# Shaping a nanobody against a RelE/ParE family toxin

How can a nanobody grip a surface where greasy phenylalanines and methionines lie among acids, bases and histidines? It has to cover the nonpolar parts without leaving polar groups short of partners. That is the problem posed by this site, built from helices and a strand edge, on a type II toxin-antitoxin system RelE/ParE family toxin from Aequorivita.

Target sequence: MDFNLEFSREADIEFNTIDCFFCAIGVGARFHKDFHLQMMRIQSNPFQFQVRYGDIRIVHLKDFKYSIHYNVVNETITVLRILNQHQSY

Starting nanobody: QVQLQESGGGLVQAGGSLRLSCAASGSISSFFLTGWYRQAPGKLRELVAAITGGGETDYADSVKGRFTISRDNAKNTVYLQMNSLKAEDTAVYYCNAFVRRGRTFRNYWGQGTQVTVSS

Folding the sequences together gives this model.
Amino acid sequence: MDFNLEFSREADIEFNTIDCFFCAIGVGARFHKDFHLQMMRIQSNPFQFQVRYGDIRIVHLKDFKYSIHYNVVNETITVLRILNQHQSY
Amino acid sequence: QVQLQESGGGLVQAGGSLRLSCAASGSISSFFLTGWYRQAPGKLRELVAAITGGGETDYADSVKGRFTISRDNAKNTVYLQMNSLKAEDTAVYYCNAFVRRGRTFRNYWGQGTQVTVSS
């Protein structure tokens, strides 16, 4: 059973910026695939990843140094941020 | 609402070939990602191949050089050409569409088609 999934305004902006960059350097499909794979893991069982701070859980991309920060509220998964793994959160 | 219908599964000898099709009720060039997943008994579902709305492709390492994903935008159909099939390719193959509408994402799945590779 898959939960509904949405981006926060901040994550939408971050995703579009990251996507534009990776597409411009020729690795867009790799980025899309990696992102989708992690989204699929989250959506199939959003609780399999430990809460890291507040109510936020973190999943790392496999081939890219970015992390997906999300929470689960009322059967909705919200991707709150998509941050470079070297960024503070 | 996107509906997906897979076809082309079946029984094939090792070393053989098979072509899967996934017909979509929506415009596949507008989807964020369309792809093929597979699941063998007792194993987790895994991504096999994916194609973006813009036509870029990527593959799992285990199928590179043997499988090819392609599409026909006019027919809203995505294909998976599977060559040099091995016993470990035996699985149910699912078509998936990952569709963005505003700031929401939805996954749509087909019913799955069985691929069985005999030795």

Every structure and outcome here is computed rather than measured. Numbering runs sequentially along each chain, not by an antibody scheme. Each step mutates the nanobody and compares it with the baseline, the best design so far.

## T52S

Is T52S predicted to strengthen or weaken binding? Weaken it. In CDR2, T52 rests against target A29 and H32, while serine only grazes H32. Threonine's methyl group probably supplies that fit.

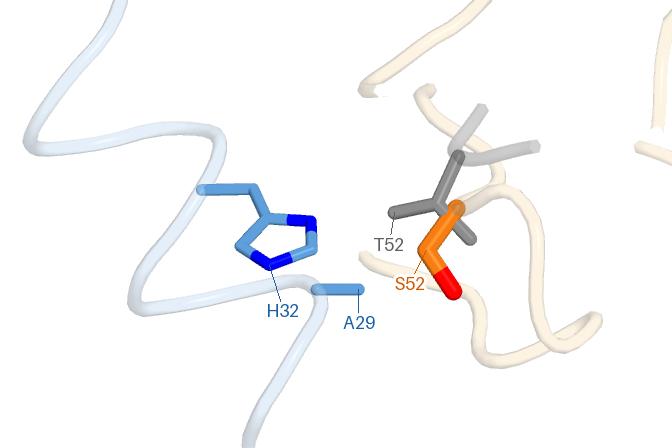
T52S beside target A29 and H32, with the old side chain gray, the new one orange and target residues blue. These views use one predicted model apiece and draw its polar contacts as dashes; the discussion ignores those that don't recur across predictions.

## Y59W and R103S

Would Y59W with R103S bind better or worse than the baseline? About the same, by prediction, so neither is kept. Either ring at CDR2 position 59 merely brushes target K33. In CDR3, S103 gives up arginine's packing along target F7, S8, R9 and D12 but preserves the backbone-to-backbone hydrogen bond with F7. That bond may matter more than the long side chain.

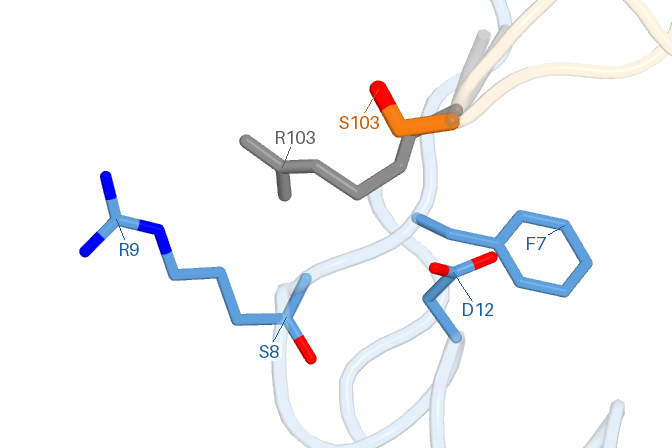
R103S with target F7, S8, R9 and D12.

## F32T and T104K

Suppose we swap in F32T and T104K: is that an upgrade? Yes, a predicted upgrade, and both join the baseline. In CDR1, F32 lies against target F15, H32 and F35; the smaller threonine meets H36 instead. CDR3 position 104 hardly reaches target L5 and E6 either way. The nanobody shifts, bringing its F98 onto target L5. Shedding the ring may allow a better seating, but neither mutation is tested alone.

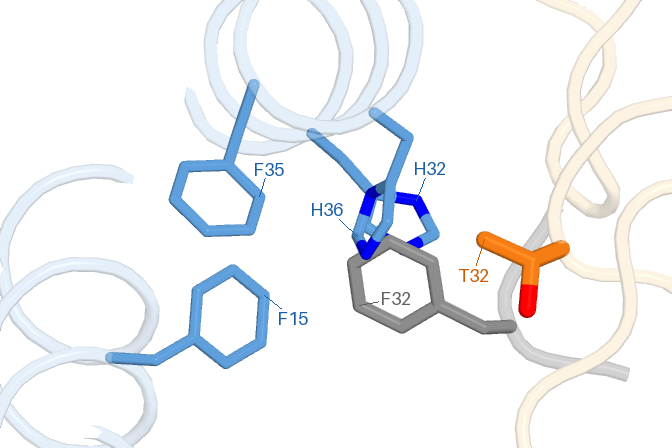
F32T with target F15, H32, F35 and H36.

## L33F and F98Y

How does L33F with F98Y stack up against the baseline? Behind it in predicted binding. CDR1 position 33 moves from target L37 and M40 to H32, K33 and H36. In CDR3, Y98 keeps target H36 and M39 and gains F35, but leaves L5 and M40. The added bulk, or a hydroxyl in greasy surroundings, could be responsible.

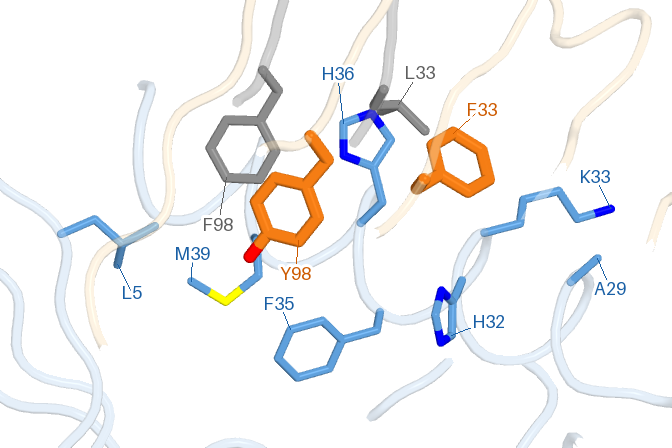
L33F and F98Y with target L5, H32, K33, F35, H36 and M39.

## F105W and N107D

Are F105W and N107D predicted to strengthen or weaken binding? Strengthen it, and both CDR3 mutations carry forward. W105 retains the backbone bond to target L5 and the packing on L5 and F7, while trading M39 for F15. N107 hydrogen-bonds to target Q43; D107 bonds to H36 as well. A broader ring and a stronger hydrogen-bond acceptor both plausibly help, though the pose also shifts and the credit cannot be divided.

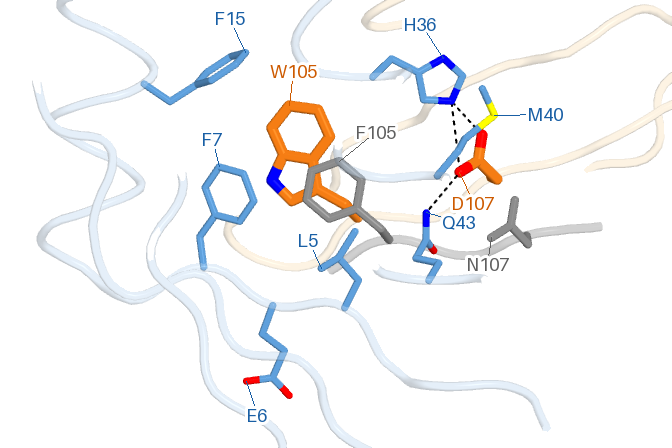
F105W and N107D with target L5, F7, F15, H36 and Q43.

## E56F

Would E56F bind better or worse than the baseline? Worse, the prediction says. In CDR2, E56 nestles against target G28 and A29 and hydrogen-bonds to the backbone from V27 to A29. Phenylalanine cannot make those side-chain bonds and scarcely meets A29, suggesting a poor fit to this exposed backbone.

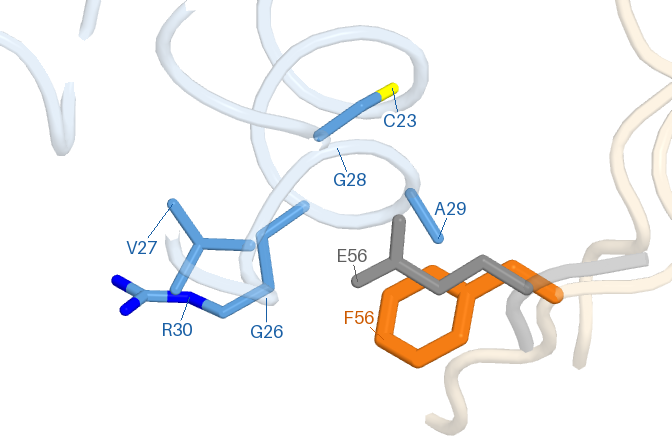
E56F with target V27, G28 and A29.

## G54R

Would swapping in G54R be an upgrade? Yes, it is predicted to be, and it enters the baseline. Glycine at this CDR2 position has no lasting contact, whereas arginine forms a salt bridge with target D19 and leans on C23. Reaching an unused acid apparently outweighs the accompanying loss of the hydrogen bonds from nanobody E56.

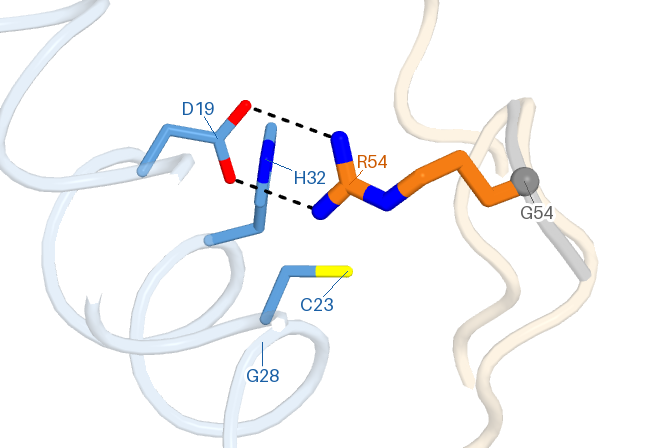
G54R with target D19 and C23.

## R103D

Where does R103D stand against the baseline? Far behind in predicted binding. Aspartate keeps the backbone pairing with target F7, but loses arginine's additional hydrogen bond and packing, and sits near the negative target E6. Since serine was tolerated here alongside Y59W, charge repulsion is a likelier cause than shortening alone.

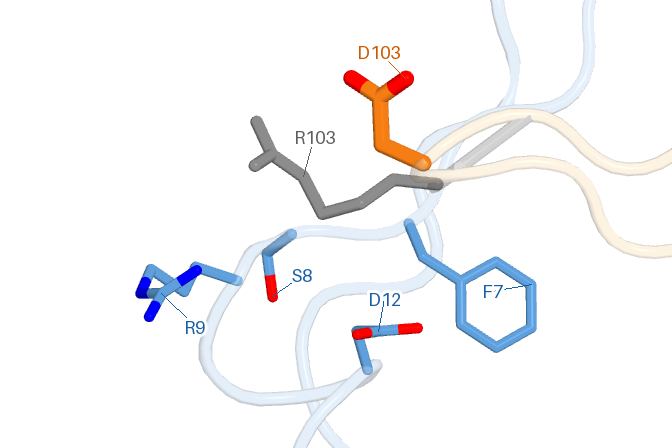
R103D with target F7, S8, R9 and D12.

## E56V and R100Y

Are E56V and R100Y predicted to strengthen or weaken binding? Weaken it greatly. V56 holds target A29 but loses G28. In CDR3, R100 has a salt bridge to target D12 and a hydrogen bond to N16; tyrosine instead hydrogen-bonds to D12 and packs against F7 and F15. Nanobody R54 also loses its bridge to target D19. New aromatic contact seems a poor exchange for these charge pairs, though either mutation could contribute.

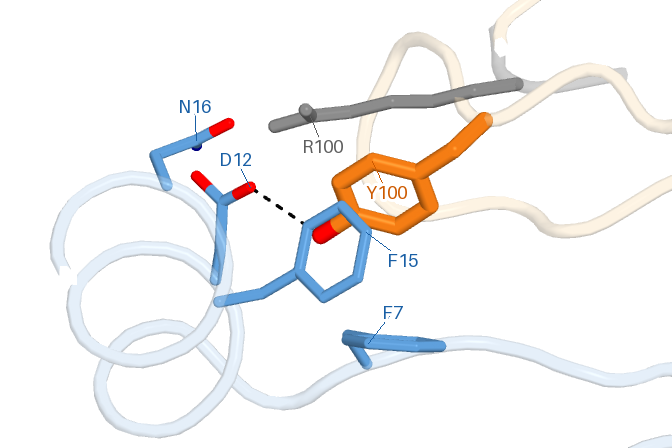
R100Y with target F7, D12, F15 and N16.

## D107I

Would D107I bind better or worse than the baseline? It is expected to bind worse. Isoleucine touches target L5, M40 and Q43 but forfeits aspartate's hydrogen bonds to H36 and Q43. Nanobody F98 also slips off target L5 and F35. Greasy contact here apparently cannot replace the polar links.

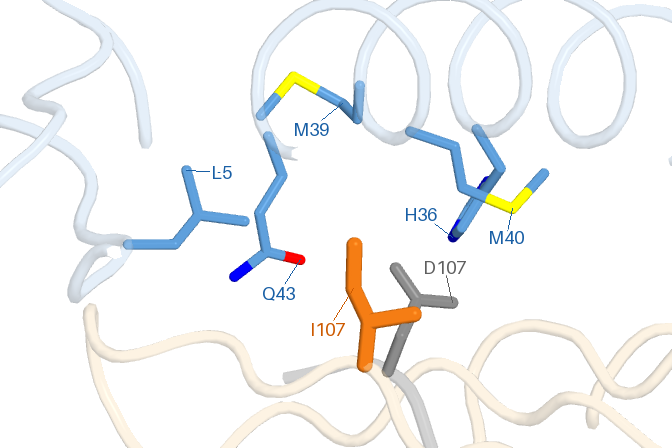
D107I with target L5, H36, M40 and Q43.

## D107H

Suppose we try D107H: an upgrade? No, a large predicted downgrade. Histidine still hydrogen-bonds to target Q43 and packs against M40, but loses H36, while nanobody F98 leaves target L5, F35 and M39. Polarity alone seems insufficient; aspartate's small size and charge may both count.

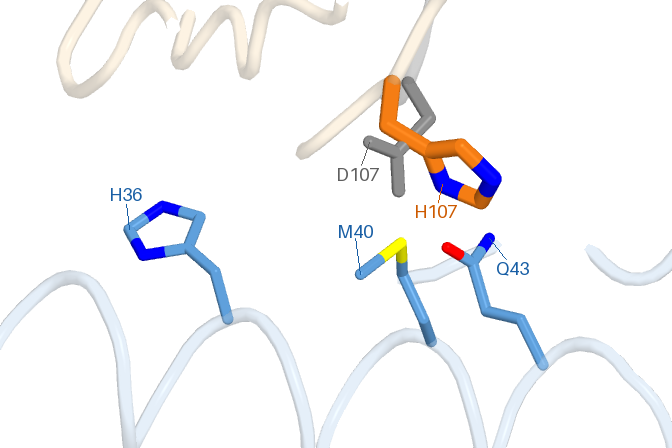
D107H with target H36, M40 and Q43.

## T52G and R100D

How does T52G with R100D compare with the baseline? Its predicted binding falls far behind. Glycine abandons threonine's contacts with target A29 and H32. D100 replaces the salt bridge to target D12 with one acid facing another. Lost packing and repulsion probably both hurt, in unknown shares.

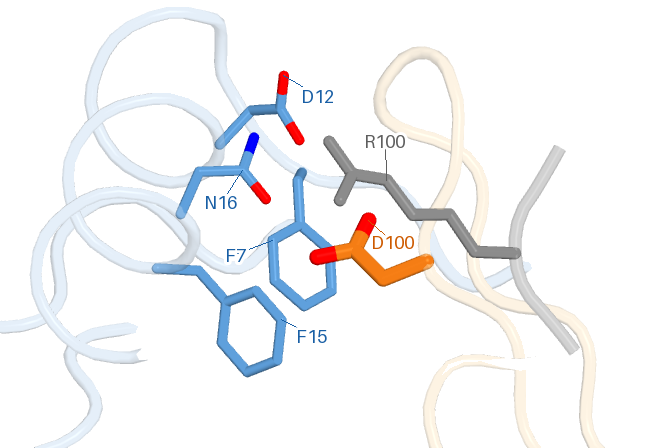
R100D with target F7, D12, F15 and N16.

## L33V and R54K

Are L33V and R54K predicted to strengthen or weaken binding? Weaken it sharply. Leucine spans target H32 and H36, but the shorter valine reaches only H32. Lysine, though still positive, holds neither target D19 nor C23. Reach may matter at both positions, but the pair does not separate their effects.

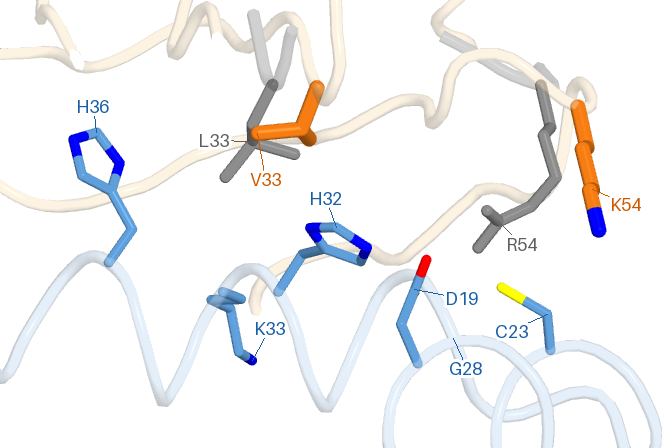
L33V and R54K with target D19, C23, H32 and H36.

## R54Q and D107N

Would R54Q with D107N bind better or worse than the baseline? Much worse, as modelled. Q54 loses the bridge to target D19 and just skims C23. N107 loses the hydrogen bonds to target H36 and Q43, only brushing M40 and Q43. Neutral amides look like poor substitutes, though we cannot tell which costs more.

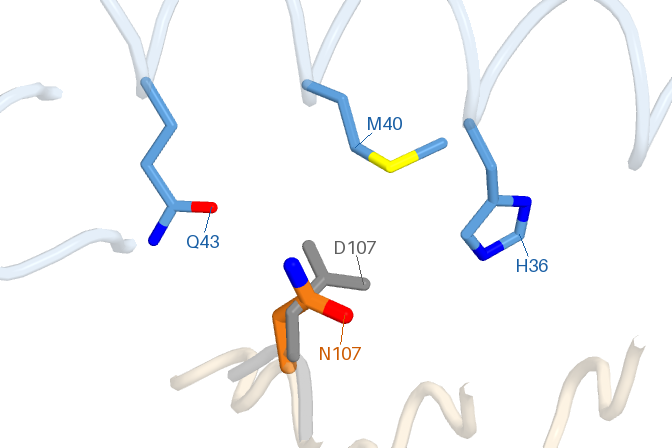
D107N with target H36, M40 and Q43.

## E56T

Is swapping in E56T an upgrade? No, it is predicted to be a large downgrade. Threonine gains a hydrogen bond to the backbone of target A29 but gives up glutamate's packing on G28 and A29. Phenylalanine and valine also lost G28, so that contact may matter, yet the contacts do not explain so large a drop.

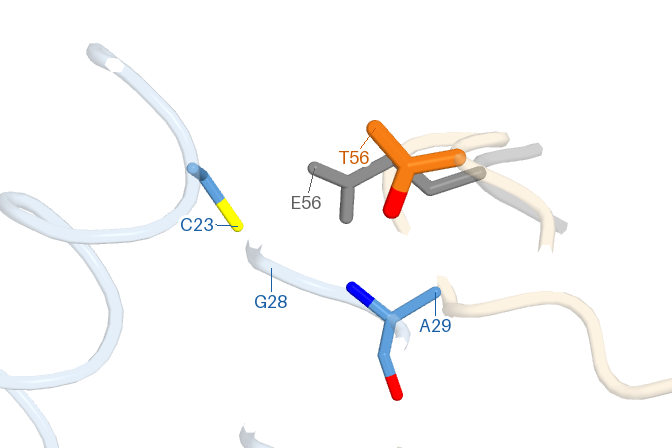
E56T with target C23, G28 and A29.

## L33R

How does L33R stack up against the baseline? Ahead in predicted binding, so it is kept. Arginine preserves leucine's packing on target H32 and H36, extends to K33 and hydrogen-bonds to H36, although nanobody D58 loses its salt bridge to target K33. Phenylalanine touched the same residues in a pair that fared worse, so arginine's flexibility and polar tip may be its advantage.

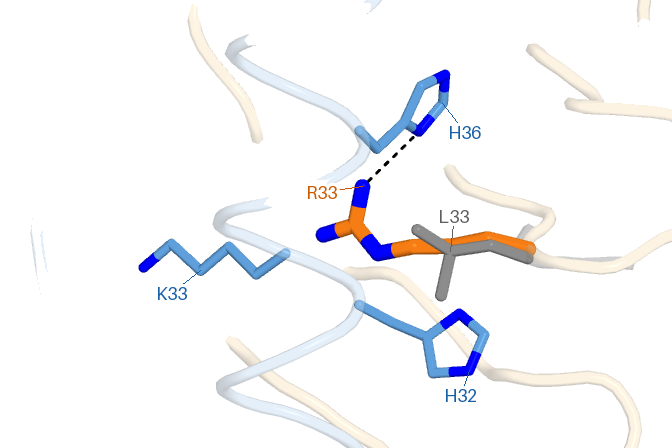
L33R with target H32, K33 and H36.

## G102K

Is G102K predicted to strengthen or weaken binding? Weaken it considerably. Both residues at this CDR3 position barely reach target D12, and elsewhere nanobody D58 loses contact with target K33. That explains little. Perhaps the loop needs a backbone shape that glycine adopts more easily.

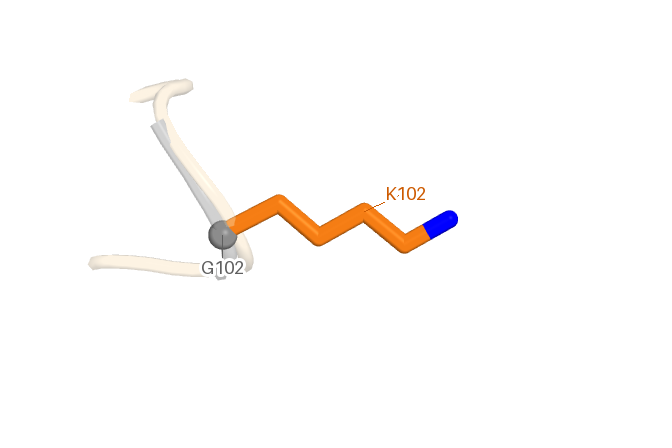
G102K, with no target residue near enough to be drawn.

## F98I

Would F98I bind better or worse than the baseline? Worse, according to the prediction. Phenylalanine spans target L5, F35, H36 and M39, while isoleucine retains only H36. Being greasy seems not to be enough; the flat ring probably provides the necessary reach.

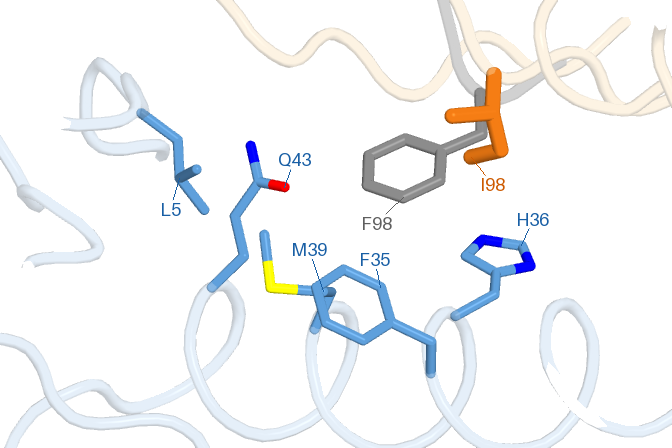
F98I with target L5, F35, H36 and M39.

## What this target asks of a binder

The best design carries F32T, L33R, G54R, T104K, F105W and N107D. Its predicted binding is far better than the starting nanobody's, and its interface is modelled with confidence.

Final nanobody: QVQLQESGGGLVQAGGSLRLSCAASGSISSFTRTGWYRQAPGKLRELVAAITGRGETDYADSVKGRFTISRDNAKNTVYLQMNSLKAEDTAVYYCNAFVRRGRKWRDYWGQGTQVTVSS

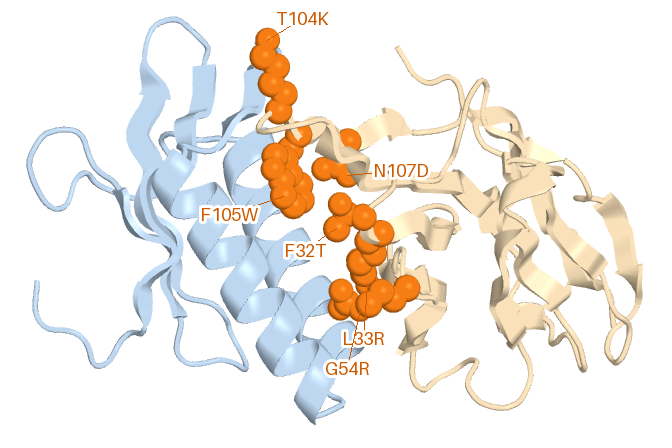
The final complex, with the target pale blue, the nanobody pale orange and side chains that differ from the start as orange spheres.

The predictions favor an aromatic center, with nanobody F98 and W105 covering target L5, F7, F15, F35 and M39. Beside it, the backbones of nanobody residues 103 and 105 pair with the target strand at F7 and L5.

Around that center, they favor well-matched polar side chains: arginines at 54 and 100 for target D19 and D12, an arginine at 33 lying along target H32, K33 and H36, and a compact aspartate at 107 linking target H36 and Q43. They also favor keeping nanobody T52 against target H32, E56 against target G28 and A29, and glycine at 102.

On the nanobody, the predictions argue against acids at 100 or 103, which face target acids, against shorter side chains at 33, 52 or 54, against losing the ring at 98, and against greasy replacements at 56 or 107.